Scientist: The target is UPF0178 protein AF331_02030, from Bacillaceae.

Its sequence: MVRYDPYHPCVFVDADACPVKEEISRISRRYGFGVVFVASHAHRKSEPEAGEWIYVDSSKESADLYIMNHVRSSDVLVTQDIGLASLVLPKHVYALSPRGKAYKEETIATALDYRYLAAKERRKGKYGKGPKAFTQSDRETFSANFENLLSQIAGD

The starting minibinder: ENLEEILKRIVMVPIVKIGKDGKVKARVLYIKDGKIKEREVIFENKEEAKKEMKEARKRLKKMKLDPEFIDISDKVMRIQLKLLDQQ

Structure prediction before any mutation:
Amino acid sequence: MVRYDPYHPCVFVDADACPVKEEISRISRRYGFGVVFVASHAHRKSEPEAGEWIYVDSSKESADLYIMNHVRSSDVLVTQDIGLASLVLPKHVYALSPRGKAYKEETIATALDYRYLAAKERRKGKYGKGPKAFTQSDRETFSANFENLLSQIAGD
Amino acid sequence: ENLEEILKRIVMVPIVKIGKDGKVKARVLYIKDGKIKEREVIFENKEEAKKEMKEARKRLKKMKLDPEFIDISDKVMRIQLKLLDQQ
């Protein structure tokens, strides 16, 4: 979406695997934030959530490059990709996961170390399970944290 | 710790900032003793930073790490390289 107010930040969404698009659209509208959903062409929907939809090539990095080339200071990014989150943090972008966890420049190394250790545990055969399913509780946590973040940015 | 040894063990470069003096500050993550460590490295210019990141990517692909972690780290370095070219 074109920026609603030229002095007001926008919300960018790494949309292909984002389970909270409706919450993002609704809450962003409440606080006057424009929303830009970035997705591959393979995920085009006939009735997508309200906001601007940008469709990119299916290459691994096309969405990331679009986001990196368009985010500005004080924008918000919603992504499950810690790599993409780490890329936007130096631009003073607020990065939030779909489960409501904020990515922080000062703790990104610790978060990556935890992922490295979890991978070592899987190679030992100790845990055979993938990530936990996305729950209603996760959705509520995201909504609360996302609303709090937008309220802080908007000065409310 | 010796800078050359750190550079040879880089697994991720999550943060890169170009200063007004043209120097490149990079936060690098490297492996030592089975643990990820963090260090700020200052490169004299974009060309030096790009050279070291390209070498780090080559070394990363030969490391015996989780393929998903390698993919994330390699993607980040690829994008950092493209962003350096744009500036």
């Amino acid at each position: 979406m074109v920026r609603y107010d030229p002095y007001h930040p926008c919300v960018f969404v790494d949309a292909d695997a984002c389970p909270v698009k409706e919450e993002i659209s609704r809450i962003s509208r409440r606080y006057g934030f424009g929303v830009v959903f970035v997705a591959s062409h393979a995920h085009r929907k006939s009735e997508p959530e309200a906001g601007e939809w940008i469709y990119v090539d299916s290459s691994k990095e096309s969405a990331d490059l679009y986001i990196m080339n368009h985010v500005r200071s004080s924008d918000v990014l919603v992504t499950q990709d810690i790599g993409l989150a780490s890329l936007v943090l130096p631009k003073h972008v607020y990065a939030l996961s779909p489960r409501g966890k904020a990515y922080k420049e000062e703790t990104i190394a610790t978060a990556l170390d935890y992922r490295y250790l979890a991978a070592k545990e899987r190679r030992k055969g100790k845990y055979g399970k993938g990530p936990k399913a996305f729950t209603q509780s996760d959705r509520e946590t995201f909504s609360a944290n996302f609303e709090n973040l937008l309220s802080q940015i908007a000065g409310d | 710790e010796n800078l050359e040894e750190i550079l040879k063990r880089i697994v991720m470069v999550p943060i890169v900032k170009i200063g007004k003096d043209g120097k490149v500050k990079a936060r690098v993550l490297y492996i030592k003793d089975g643990k990820i460590k963090e260090r700020e490295v200052i490169f004299e210019n974009k060309e030096e930073a790009k050279k070291e990141m390209k070498e780090a990517r080559k070394r990363l692909k030969k490391m015996k790490l989780d393929p998903e972690f390698i993919d994330i780290s390699d993607k980040v370095m690829r994008i950092q390289l493209k962003l350096l070219d744009q500036q």

Colleague: All the structures and binding effects here are predicted by computation, not measured.

Scientist: The first mutant changes the binder's V to Y at position 76, in helix 3, where valine rests against target G83 and L87. What's the predicted effect on binding?

Colleague: Negative, strongly so. Tyrosine keeps those contacts and hydrogen-bonds to target D81, but the binder shifts. Despite new contacts elsewhere, the ring is probably too bulky for this spot.

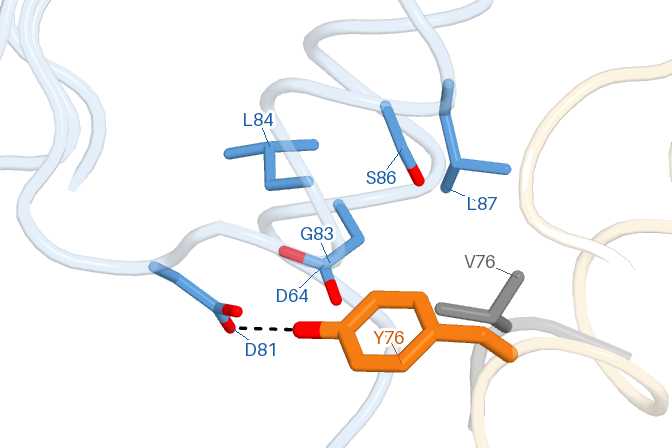
V to Y at position 76 near target D81, G83 and L87, with the old side chain gray, the new one orange and target residues blue. These views use one predicted model apiece and draw its polar contacts as dashes; only those that persist from model to model count as bonds in the text.

Scientist: Back on the starting design, binder K82 in helix 3 touches target L65 and forms a salt bridge with E61. Your verdict on K to E at position 82: help, hindrance or neither?

Colleague: A predicted hindrance. Only its L65 contact survives, and binder I79 loses touch with E61. Glutamate likely turns an attraction into repulsion.

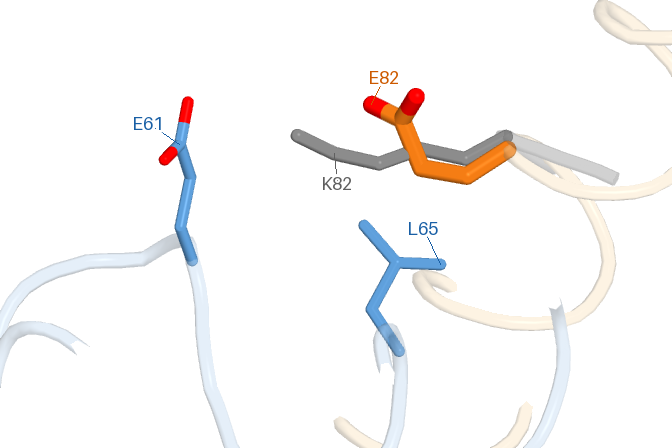
K to E at position 82, beside target E61 and L65.

Scientist: Binder I79, on the same helix, nestles among target E61, D64, L65 and L87. Would I to E at position 79 strengthen the grip?

Colleague: No, the predicted grip is far weaker, and no reliable bound arrangement emerges. Burying a negative charge between leucines and acidic residues is presumably very costly.

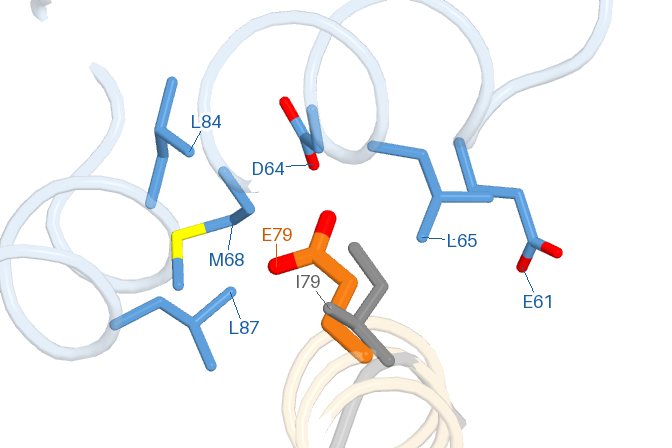
I to E at position 79, overlaid on the earlier design's pose, among target E61, D64, L65 and L87.

Scientist: Binder R27, in strand 2, just grazes target E105. What does R to L at position 27 do?

Colleague: It weakens predicted binding. Leucine makes no lasting target contact. Arginine's reach and positive charge may matter near that glutamate, even with little direct contact.

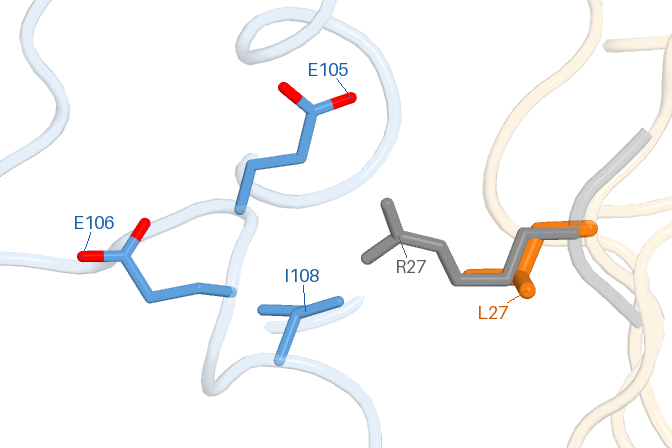
R to L at position 27, near target E105, E106 and I108.

Scientist: Binder K35, in strand 3, brushes target D113. What's the effect of K to H at position 35?

Colleague: Neutral, as predicted. Histidine hydrogen-bonds to D113 and touches target L117, while binder K82 loses its packing against E61. Gains and losses may cancel, and the starting design stays.

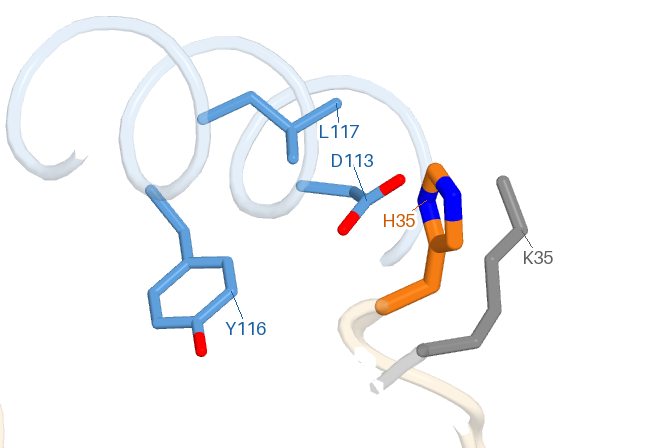
K to H at position 35, near target D113 and L117.

Scientist: Binder E38, also in strand 3, has no stable target contact. Does E to I at position 38 help or hinder?

Colleague: It's predicted to hinder. Isoleucine finds no steady partner either, so the contacts don't explain the loss.

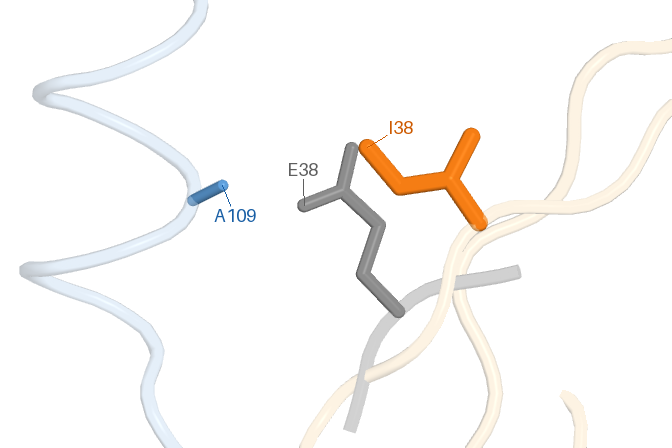
E to I at position 38, near target A109.

Scientist: Binder M12 sits in a loop against target L112. Would M to W at position 12 tighten the hold?

Colleague: Yes, predicted binding strengthens, making this the best design so far. Tryptophan lies against target G83 and S86 and hydrogen-bonds to S86. Its broad ring probably covers the surface these small residues leave open, with its NH available as a donor.

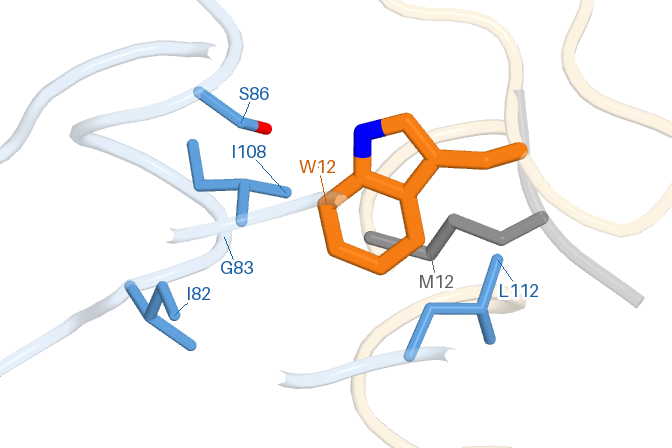
M to W at position 12, near target G83, S86 and L112.

Scientist: With W12 in place, take M to L at position 53, in helix 2, and S to A at position 73, in helix 3. Neither old residue holds a target contact. What does the pair do?

Colleague: It strengthens predicted binding, and both are carried forward. Neither new residue engages the target. Both suit helices and might steady the binder's fold, but their contributions can't be separated.

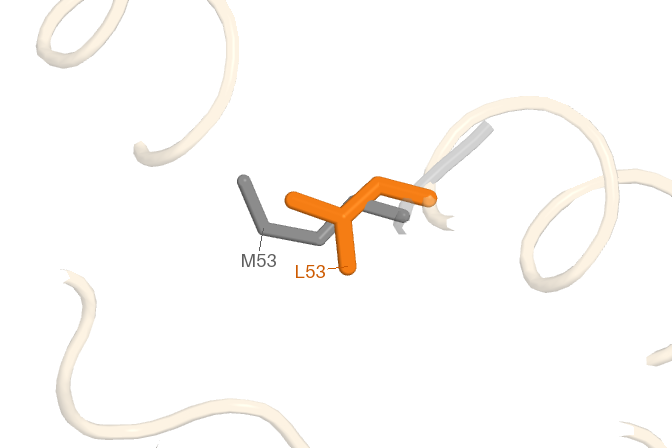
M to L at position 53, with no target residue close enough to draw.

Scientist: Binder Q86, at the end of helix 3, hydrogen-bonds to target N69. What's the effect of Q to S at position 86?

Colleague: Sharply negative in the prediction. The hydrogen bond disappears, as does binder L83's contact with target M68. Serine seems too short to secure this end of the helix.

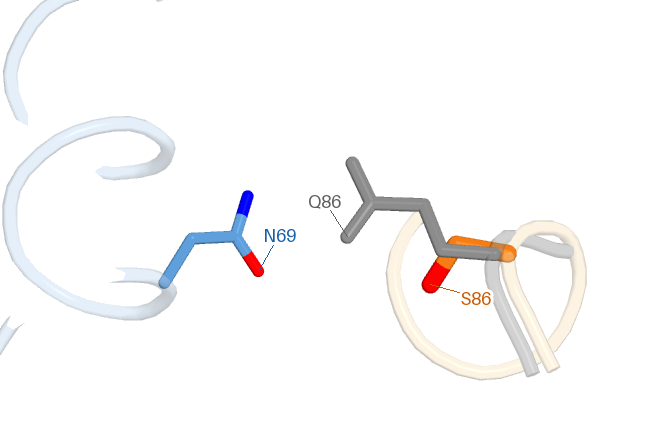
Q to S at position 86, near target N69.

Scientist: Binder V24, in strand 2, makes no steady target contact. What's your verdict on V to I at position 24?

Colleague: A hindrance, by prediction. Isoleucine doesn't engage the target either, yet the binder moves: its V16 replaces I15 against target P90, and contacts with target Y114 give way to others at D113 and Y116. The extra bulk may disturb the binder's own packing.

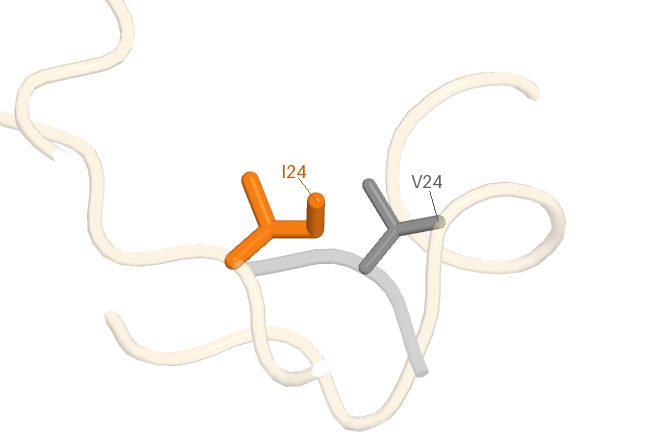
V to I at position 24, with no target residue close enough to draw.

Scientist: Next come L to P at position 29 and I to L at position 79. Binder L29, in strand 2, skims target L112, while I79 meets E61, D64, L65 and L87. Would these strengthen the grip?

Colleague: No, it's predicted to weaken greatly. L79 keeps the same partners, but P29 has none, the pose changes, and binder W12 leaves target G83 and S86. Proline could disrupt the strand, or leucine could fit differently; neither is isolated here.

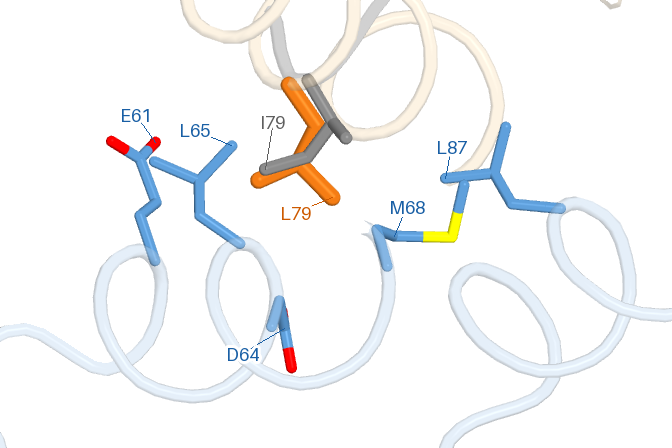
I to L at position 79, among target E61, D64, L65 and L87.

Scientist: Returning to binder V76, against target G83 and L87, what does V to H at position 76 do?

Colleague: It weakens predicted binding severely. Histidine keeps L87 but loses G83, and the binder is displaced. Together with tyrosine, this suggests that rings fit poorly where valine approaches the glycine closely.

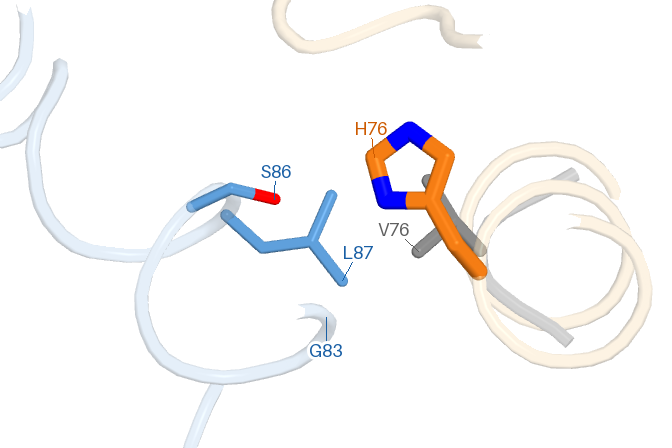
V to H at position 76, near target G83, S86 and L87.

Scientist: Binder I15, in strand 1, leans on target P90. What's the effect of I to D at position 15?

Colleague: Positive, in the prediction, so this becomes the best design so far. Aspartate still touches P90, and the contacts don't account for the gain. Apparently this position needn't be hydrophobic.

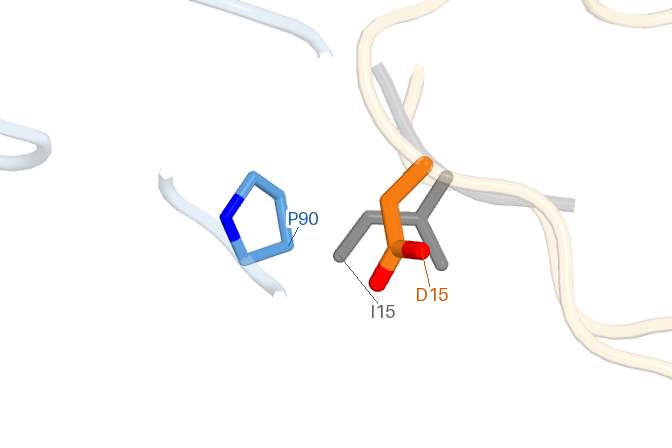
I to D at position 15, beside target P90.

Scientist: Keeping D15, consider P to V at position 14 and Q to N at position 80. The binder's loop residue P14 lightly touches target S86, L87 and P90, and Q80 in helix 3 rests on L87. Help or hindrance?

Colleague: A large predicted hindrance. V14 only grazes S86, P90 and E105, and N80 hardly reaches L87. Binder I72 picks up target I82, but W12 loses I82, G83 and its S86 hydrogen bond. A looser loop or the shorter amide could be responsible.

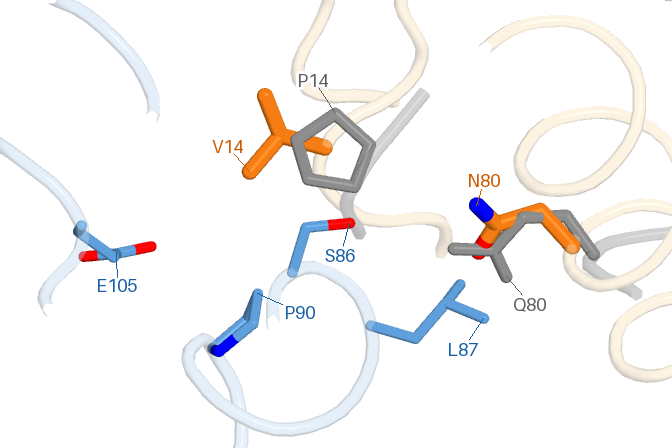
P to V at position 14 and Q to N at position 80, near target S86, L87, P90 and E105.

Scientist: Binder W12 covers target I82, G83, S86 and L112, hydrogen-bonding to S86, while P14 brushes S86, L87 and P90. Would W to M at position 12 with P to K at position 14 strengthen binding?

Colleague: No, predicted binding falls steeply. Methionine retains only L112, although K14 forms a salt bridge with target E105 and binder I72 meets I82. Losing tryptophan probably hurts, given its earlier benefit, but replacing proline may contribute too.

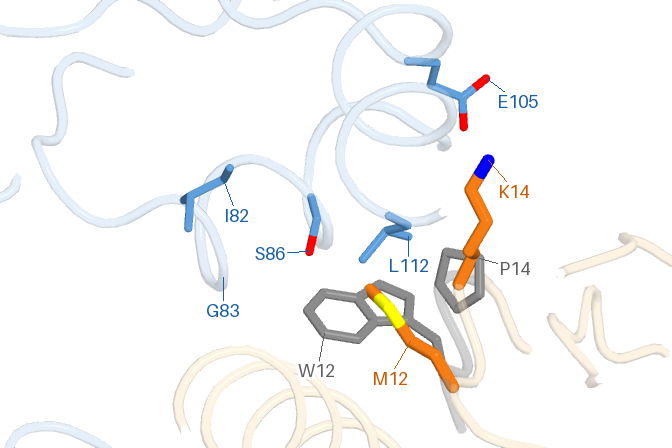
W to M at position 12 and P to K at position 14, near target G83, S86, E105 and L112.

Scientist: Binder I79 contacts target E61, D64, L65 and L87, and Q80 also contacts L87. What do I to V at position 79 and Q to K at position 80 do?

Colleague: They weaken predicted binding greatly. V79 keeps only D64 and L87, while K80 stays on L87. Binder I72 gains target I82, but W12 loses it, along with the S86 hydrogen bond. Valine may underfill the site, though the added charge could also matter.

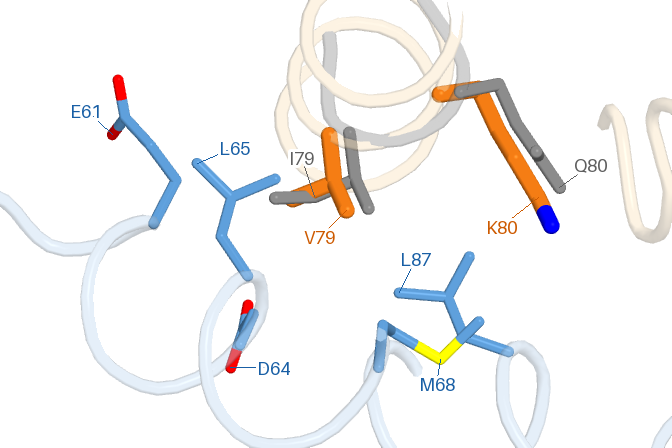
I to V at position 79 and Q to K at position 80, near target E61, D64, L65 and L87.

Scientist: Which design comes out best overall?

Colleague: The one with M to W at position 12, I to D at position 15, M to L at position 53 and S to A at position 73. It's predicted to bind far better than the start, with a confidently modelled interface.

Its sequence: ENLEEILKRIVWVPDVKIGKDGKVKARVLYIKDGKIKEREVIFENKEEAKKELKEARKRLKKMKLDPEFIDIADKVMRIQLKLLDQQ

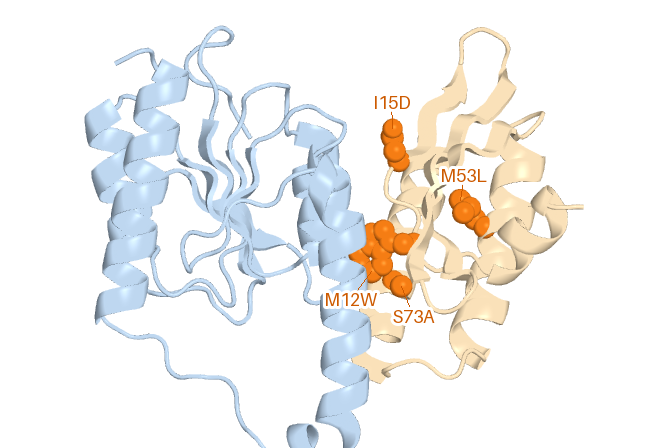
The final complex, with the target pale blue, the binder pale orange and side chains that differ from the start as orange spheres.

Scientist: So what does this target want from a binder?

Colleague: The predictions favor a closely fitting helix 3, with compact, hydrophobic V76 against target G83 and L87, and I79 between target L65 and L87. Around them, positive K75, R78 and K82 pair with the target's acidic E61, D64 and D81, though only K82 is probed by substitution. Binder Q86 supplies a long polar side chain that reaches target N69.

Beyond that helix, they favor a large aromatic hydrogen-bond donor, W12, at target G83 and S86, and positive R27, which forms a salt bridge with target E105 in the final model. Binder D15, L53 and A73 are worth keeping, the last two as a pair.

They disfavor rings at binder position 76, negative charge at 79 or 82, serine at 86, leucine at 27 and isoleucine at 24 or 38. Replacing P14, L29 or Q80 also looks risky, though that evidence comes only from paired substitutions.